# Designing a minibinder against a Pseudomonas type VI secretion protein

This site on a Pseudomonas type VI secretion protein poses a problem of mixed chemistry. Its helices and loops present tyrosine rings among arginines, histidines and acidic side chains, so a binder has to cover nonpolar surface while supplying partners for the polar groups it shields from water.

Target sequence: MSLRFVSPPPVPLGSITTAFPSSLRLEAEGLSQILGLTRLATHRGIEVKIGEENLIIPYRIHHEGDEQACGQLTGVQSILYSCLLTRHYDGRVRQRQLECILSVHEPWIVPFVFQLTGEYVIEILNTVEAHLSEISPTLYGSFIRDNQNYFQATQDRMISYWDCYYRTQYKHRSDYVGFQVFSKFHEFAENY

Starting binder, a 91-residue helical minibinder: MFRQLKSASYEGSLPEKAMSLVFKWKKSGGDKEILKKAVKTLKELEKEIEEAAEEAESESELKSVKKVFQYHLEDLPAMLDPEEFEALQNY

Here is the predicted structure of the unmutated complex.
């Protein structure tokens, strides 16, 4: 098997406003102007349903990141920026920004946190697990019920990474943090 | 026994190292030595995946290996503009 960089279909480069509800459009536009986020480069993004809106959550952003620029942002813009930075190519950036948004109880936060449960970097999964008591079971339960195909695809990703990277070290599924996190999310979807 | 891929944690992670090197290459404006390191790391990851696929003991294990490789390939193009992607492929 040779190295094969399969070129994905072109994905439209657009504003960051499609990743957030329309009620946040002005804040997202302002964020884009302050940080020079004039384009998002993403493979395809993930369409999710939040309330009655469909949002497109990028897999990665075409932005180097500037966590120091947070001082120029409104409180809302800082949260939006942290959400986008969970899509950063550097896992340590993703983990730090995840910690910034885990306690924010807004429906549009949920897909950014949830996508990180499909990570191959175990430290990111450990962060989610460590903060499960801080997230809203109702918001996450609702998200999962409204986005069942995405939930299943993310779980399949987690299982595949466990099987290939972690199964020897965590031979029983109950020993691996990914299954512990998803067990809790199943509980949220079922009971809240 | 199915050959497990190397750790994907921060320490020793080939996927994280490869992505970091690709970013450094992009940031450098095309530094040839960084590109060489990035390509070497990507080939090392591919070799691990190929070896795991050859040693898979079930259809389920092989499917997991193929999925993990595809997931990593999906992440890389999302970071690059078309010219950067072509330069990486043609090295």
């Amino acid at each position: 098997m040779s190295l094969r960089f399969v070129s994905p279909p072109p994905v439209p480069l657009g504003s960051i406003t499609t990743a957030f509800p329309s009620s946040l459009r002005l804040e997202a536009e302002g964020l884009s102007q302050i940080l020079g986020l004039t384009r998002l480069a993403t493979h395809r993004g993930i369409e999710v349903k939040i309330g009655e809106e469909n949002l497109i959550i990028p897999y990665r952003i075409h932005h180097e990141g500037d966590e120091q620029a947070c001082g120029q942002l409104t409180g809302v813009q800082s949260i939006l920026y942290s959400c986008l930075l969970t899509r950063h190519y550097d896992g340590r950036v993703r983990q730090r920004q995840l910690e910034c948004i885990l306690s924010v109880h807004e429906p549009w936060i949920v897909p950014f946190v949830f996508q990180l449960t499909g990570e191959y970097v175990i430290e990111i999964l450990n962060t989610v697990e460590a903060h499960l008591s801080e997230i809203s079971p109702t918001l996450y339960g609702s998200f999962i019920r409204d986005n069942q195909n995405y939930f299943q695809a993310t779980q399949d990703r987690m299982i595949s990474y466990w099987d290939c990277y972690y199964r020897t070290q965590y031979k029983h599924r109950s020993d691996y943090v990914g299954f512990q996190v998803f067990s809790k999310f199943h509980e949220f979807a079922e009971n809240y | 026994m199915f050959r497990q891929l190397k750790s994907a944690s921060y320490e020793g992670s080939l996927p994280e190292k490869a992505m970091s090197l690709v970013f450094k290459w992009k940031k450098s404006g095309g530094d040839k030595e960084i590109l060489k390191k990035a390509v070497k790391t990507l080939k090392e990851l591919e070799k691990e995946i190929e070896e795991a696929a050859e040693e898979a003991e079930s259809e389920s294990e092989l499917k997991s290996v193929k999925k993990v490789f595809q997931y990593h390939l999906e992440d890389l193009p999302a970071m690059l503009d078309p010219e950067e992607f072509e330069a990486l492929q043609n090295y």

All structures and binding effects described here are computed, not measured. Each trial alters the parent, the best design so far, and is compared with it.

## Trial 1: Tyr10His

The binder's Tyr10, in a loop, lies against target Gly91, Arg92, Val121 and Glu123 and hydrogen-bonds to Gln95. The change to histidine is predicted to be neutral, and the parent stays. His10 loses hydrogen bonds to Gly91 and Glu123 but keeps the packing and the bond to Gln95, which suggests that a smaller polar ring suffices.

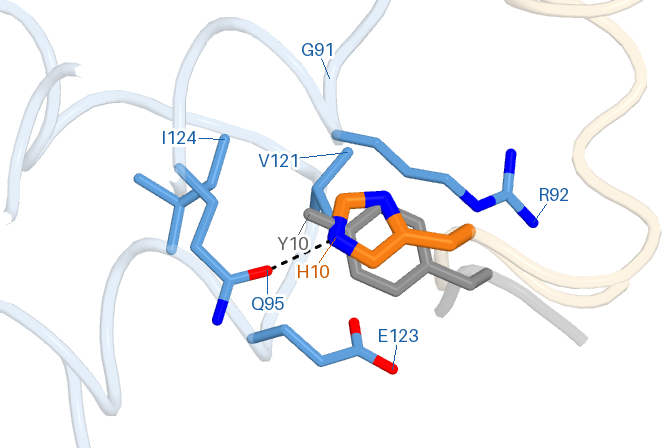
Tyr10His near target Gly91, Arg92, Gln95, Val121 and Glu123, with the old side chain gray, the new one orange and the target blue. In every panel, a dashed line is a polar contact in that particular model; a bond that most other predictions lack is treated as absent in the text.

## Trial 2: Pro15Asn and Ala78Asn

Pro15, in the binder's first helix, rests on target Tyr120, while Ala78 in the third grazes the loop around target Thr42. Together the changes make no appreciable predicted difference and are not kept. Asn15 adds a hydrogen bond to Tyr120, and Asn78 meets target Arg44. These gains may only repay the cost of stripping water from the amides.

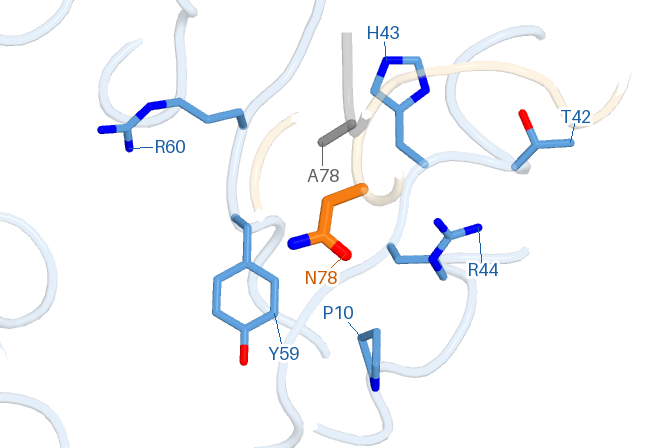
Ala78Asn with target Thr42, His43, Arg44 and Arg60.

## Trial 3: Glu46Tyr and Tyr71Val

Glu46, in the binder's second helix, touches target Ser2, and Tyr71 in the third lies against target Arg157 and Tyr161. The pair is predicted to destabilize the complex severely and is dropped. Tyr46 reaches target Leu3 and Phe5, while Val71 keeps the old neighbors. Valine offers them less surface and suits helices poorly, a plausible cause, although neither change is tested alone.

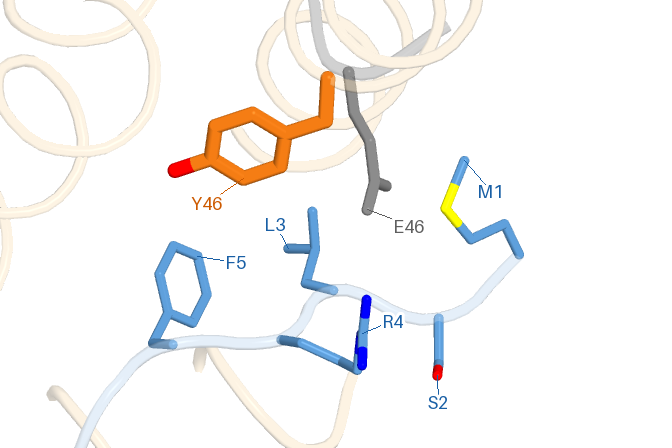
Glu46Tyr beside target Ser2, Leu3 and Phe5.

## Trial 4: Phe23Ile and Lys43Ser

The binder's Phe23, in the first helix, contacts target Glu64 and Tyr89; Lys43 in the second has no lasting partner. The computed effect is neutral, so the parent stands. Ile23 touches target His62 and Tyr89, and Ser43 only brushes target Leu3. Position 23 apparently does not require an aromatic ring.

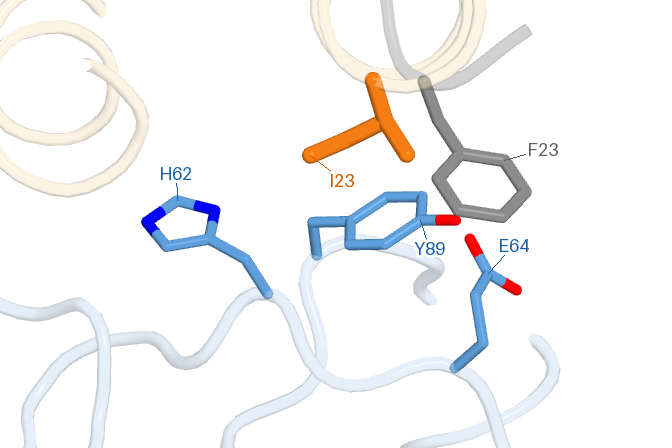
Phe23Ile with target His62, Glu64 and Tyr89.

## Trial 5: Glu16Lys and Glu50Asn

Glu16, in the binder's first helix, forms a salt bridge with target Arg94 and hydrogen bonds to Tyr120 and the Gly91 backbone, despite the like charge of nearby Asp90. Binder Glu50 skims target Ser2. This combination is predicted to be deleterious and is discarded. Lys16 loses the whole network and hardly reaches Asp90, a loss that probably outweighs Asn50's new hydrogen bond to the backbone of target Met1.

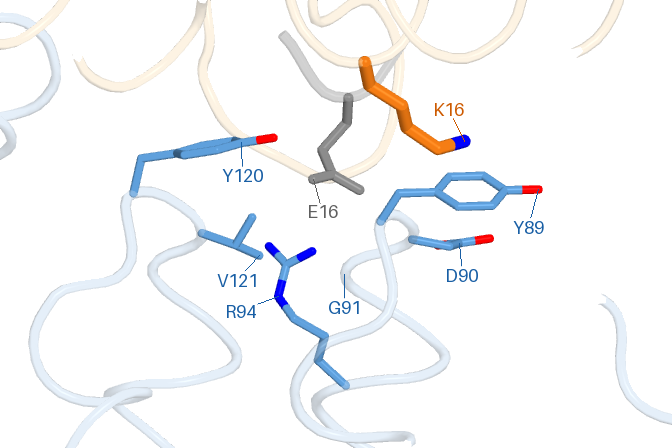
Glu16Lys among target Asp90, Gly91, Arg94 and Tyr120.

## Trial 6: Met19Leu

Met19, in the binder's first helix, makes glancing contact with target Tyr89. The leucine variant is a better predicted binder and becomes the parent. Leu19 lies at the edge of target Arg60, Tyr89 and Tyr120, too loosely for contacts to explain the gain. Being less flexible than methionine, leucine may cost less to hold in place.

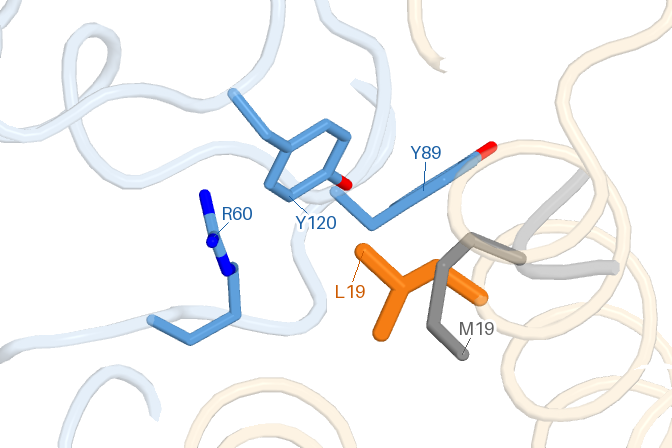
Met19Leu near target Arg60, Tyr89 and Tyr120.

## Trial 7: Ser64Gln and Tyr91Leu

Ser64, in the binder's third helix, hydrogen-bonds to target Asp163, and the binder's terminal Tyr91 has no regular contact. Predicted binding is essentially unchanged, and neither change is retained. Gln64 bonds to target Ser160 instead, seemingly an even exchange, while Leu91 remains unengaged.

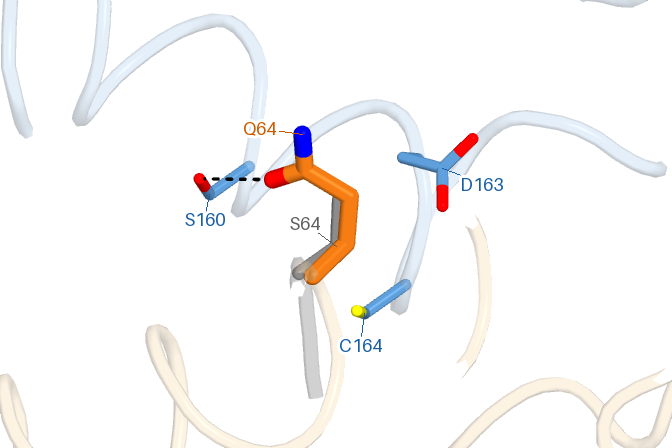
Ser64Gln with target Ser160, Asp163 and Cys164.

## Trial 8: Ser7Thr and Ser20Lys

The binder's loop residue Ser7 and helical Ser20 lightly touch target Tyr165 and Tyr89, respectively. Replacing both is computed to be unfavorable, so the parent remains. Lys20 gains a salt bridge to target Asp90 but also approaches target Arg92, whose repulsion may offset it. Thr7 makes the same faint contact as serine, yet its branching could strain the loop.

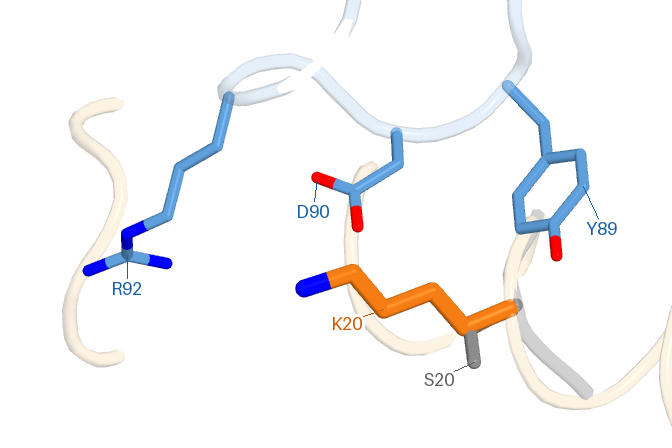
Ser20Lys beside target Tyr89, Asp90 and Arg92.

## Trial 9: Lys67Leu

Lys67, in the binder's third helix, just reaches target Ser160. Leucine here gives a poorer predicted binder and is set aside. Its contact with Ser160 is equally slight, so the local packing offers no explanation. The lysine's charge may matter at this peripheral position.

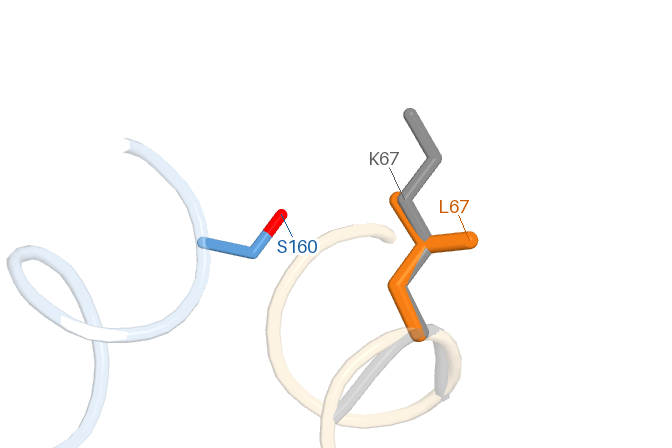
Lys67Leu next to target Ser160.

## Trial 10: Val68Met and Asp81Trp

Val68, in the binder's third helix, nestles among target Ser160, Tyr161, Cys164 and Tyr165. Binder Asp81, in a loop, grazes target Thr42. The changes are predicted to destabilize the complex and are not adopted. Trp81 spreads over target Pro12, Arg39, Thr42 and His62. Met68 keeps valine's neighbors, but binder Val65 loses contact with Cys164, hinting that the longer side chain crowds this patch.

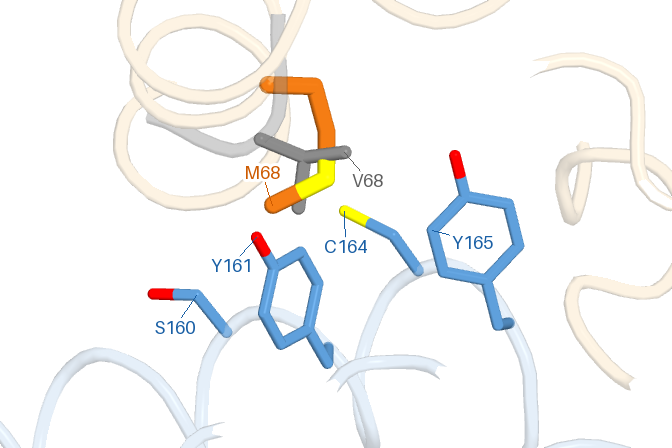
Val68Met among target Ser160, Tyr161, Cys164 and Tyr165.

## Trial 11: Ser7His and Pro82Ala

The binder's Ser7 sits at the fringe of target Tyr165, and Pro82, in its fourth helix, has no persistent partner. This pair is predicted to be strongly deleterious and is rejected. Neither new residue holds a target contact, and binder Tyr10 loses its hydrogen bond to target Gly91. The contacts hardly account for so large an effect, though both replacements of Ser7 are consistent with a loop sensitive to bulk.

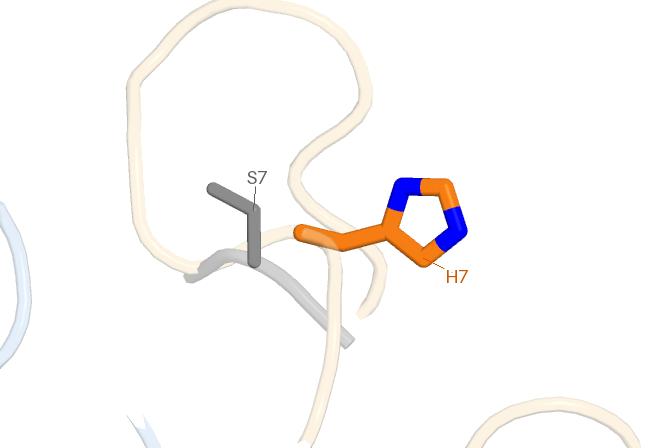
Close-up of Ser7His, with no target residue near enough to be drawn.

## Trial 12: Leu5Trp and Lys67Gln

The binder's Leu5, in the opening loop, touches target Cys164 and Tyr165 and shares a backbone hydrogen bond with Cys164. Binder Lys67 lies at the margin of target Ser160. The result is a much poorer predicted binder, and the parent is kept. Trp5 retains only Tyr165, and binder Gln4, Tyr10 and Pro15 also lose interactions, as though the large ring displaces the loop. Gln67 stays peripheral, but losing lysine may contribute again.

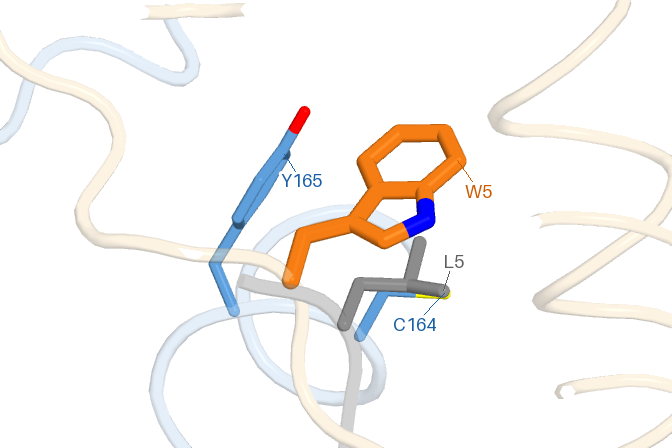
Leu5Trp with target Cys164 and Tyr165.

## Trial 13: Phe23His and Pro77Ser

In this parent, binder Phe23 lies against target His62, His63, Glu64 and Tyr89, and Pro77, in the third helix, touches target Pro9. The pair is predicted to be beneficial, and both changes are carried forward. His23 hydrogen-bonds to His62, Glu64 and Tyr89. Ser77 makes little contact, but nearby binder Asp75 gains a salt bridge to target Arg157, perhaps because removing proline relaxes the helix. Either change could be responsible.

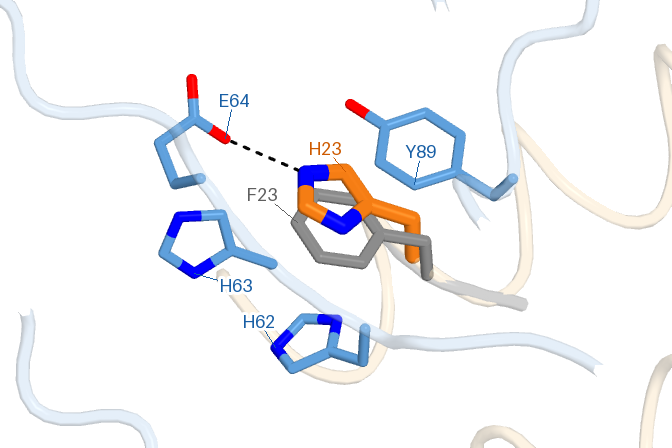
Phe23His with target His62, His63, Glu64 and Tyr89.

## Trial 14: Pro82Glu and Gln89Met

In the binder's fourth helix, Pro82 now touches target His43, and Gln89 hydrogen-bonds to the backbone of target Phe5. Changing both is predicted to stabilize the complex, giving a new parent. Glu82 has no stable partner and Met89 merely brushes target Leu3, so their contacts do not explain the improvement. The binder may settle differently, since its Ile49 gains contact with target Cys164 while its Gln4 leaves target Tyr165.

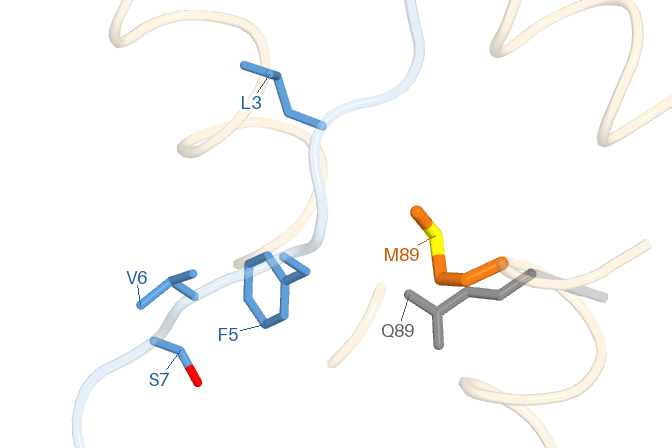
Gln89Met near target Leu3, Phe5, Val6 and Ser7.

## Trial 15: Phe2Tyr and His23Phe

The binder's Phe2, in the opening loop, has no consistent contact here, while His23 hydrogen-bonds to target His62, Glu64 and Tyr89. The changes are computed to be neutral, leaving the parent in place. Tyr2 is also unengaged, and Phe23 covers histidine's patch with only a backbone hydrogen bond to His62. Histidine's extra bonds thus seem dispensable, which points tentatively to Pro77Ser as the source of the gain in trial 13.

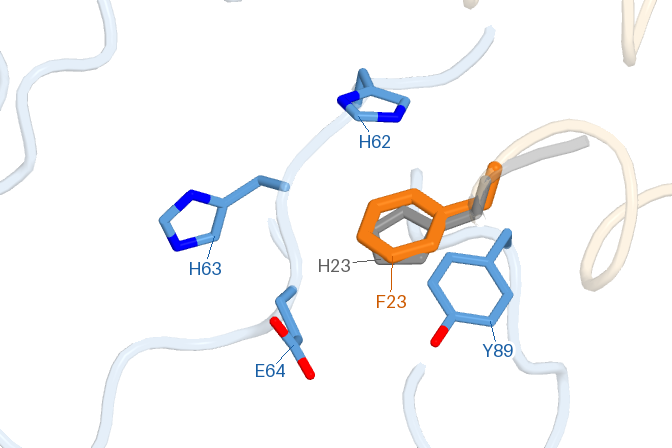
His23Phe against target His62, His63, Glu64 and Tyr89.

## What the target asks of a binder

The best design comes from trial 14 and carries Met19Leu, Phe23His, Pro77Ser, Pro82Glu and Gln89Met. It is a far better predicted binder than the start, and its interface is modelled with confidence.

Final sequence: MFRQLKSASYEGSLPEKALSLVHKWKKSGGDKEILKKAVKTLKELEKEIEEAAEEAESESELKSVKKVFQYHLEDLSAMLDEEEFEALMNY

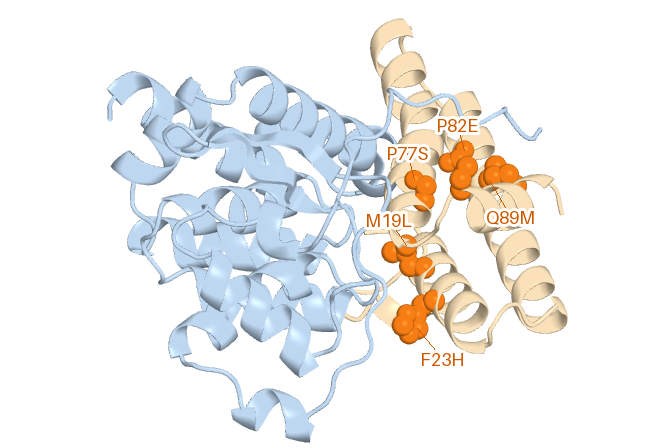
The final complex, with the target pale blue, the binder pale orange and side chains that differ from the start as orange spheres.

The binder's first and third helices carry most of the interface. In the first, the predictions favor an acid at 16 for target Arg94 and leucine at 19 beside target Tyr89. Position 23 accepts histidine, phenylalanine or isoleucine, and loop position 10 accepts tyrosine or histidine.

In the third helix, they favor compact valine at 68 and a broad ring at 71 against the target helix bearing Tyr161, with a hydrogen-bonding side chain at 64 and lysine kept at 67. Binder Glu61, Glu74 and Asp75, never varied, pair with target Arg167, Arg157 and Arg60. Serine at 77, glutamate at 82 and methionine at 89 belong to favorable pairs while making little direct contact.

The predictions discourage lysine at binder positions 16 and 20 and added bulk at 5, 7 and 68, although each of these warnings rests on paired changes. Preserving the existing fit appears to matter more than adding contacts.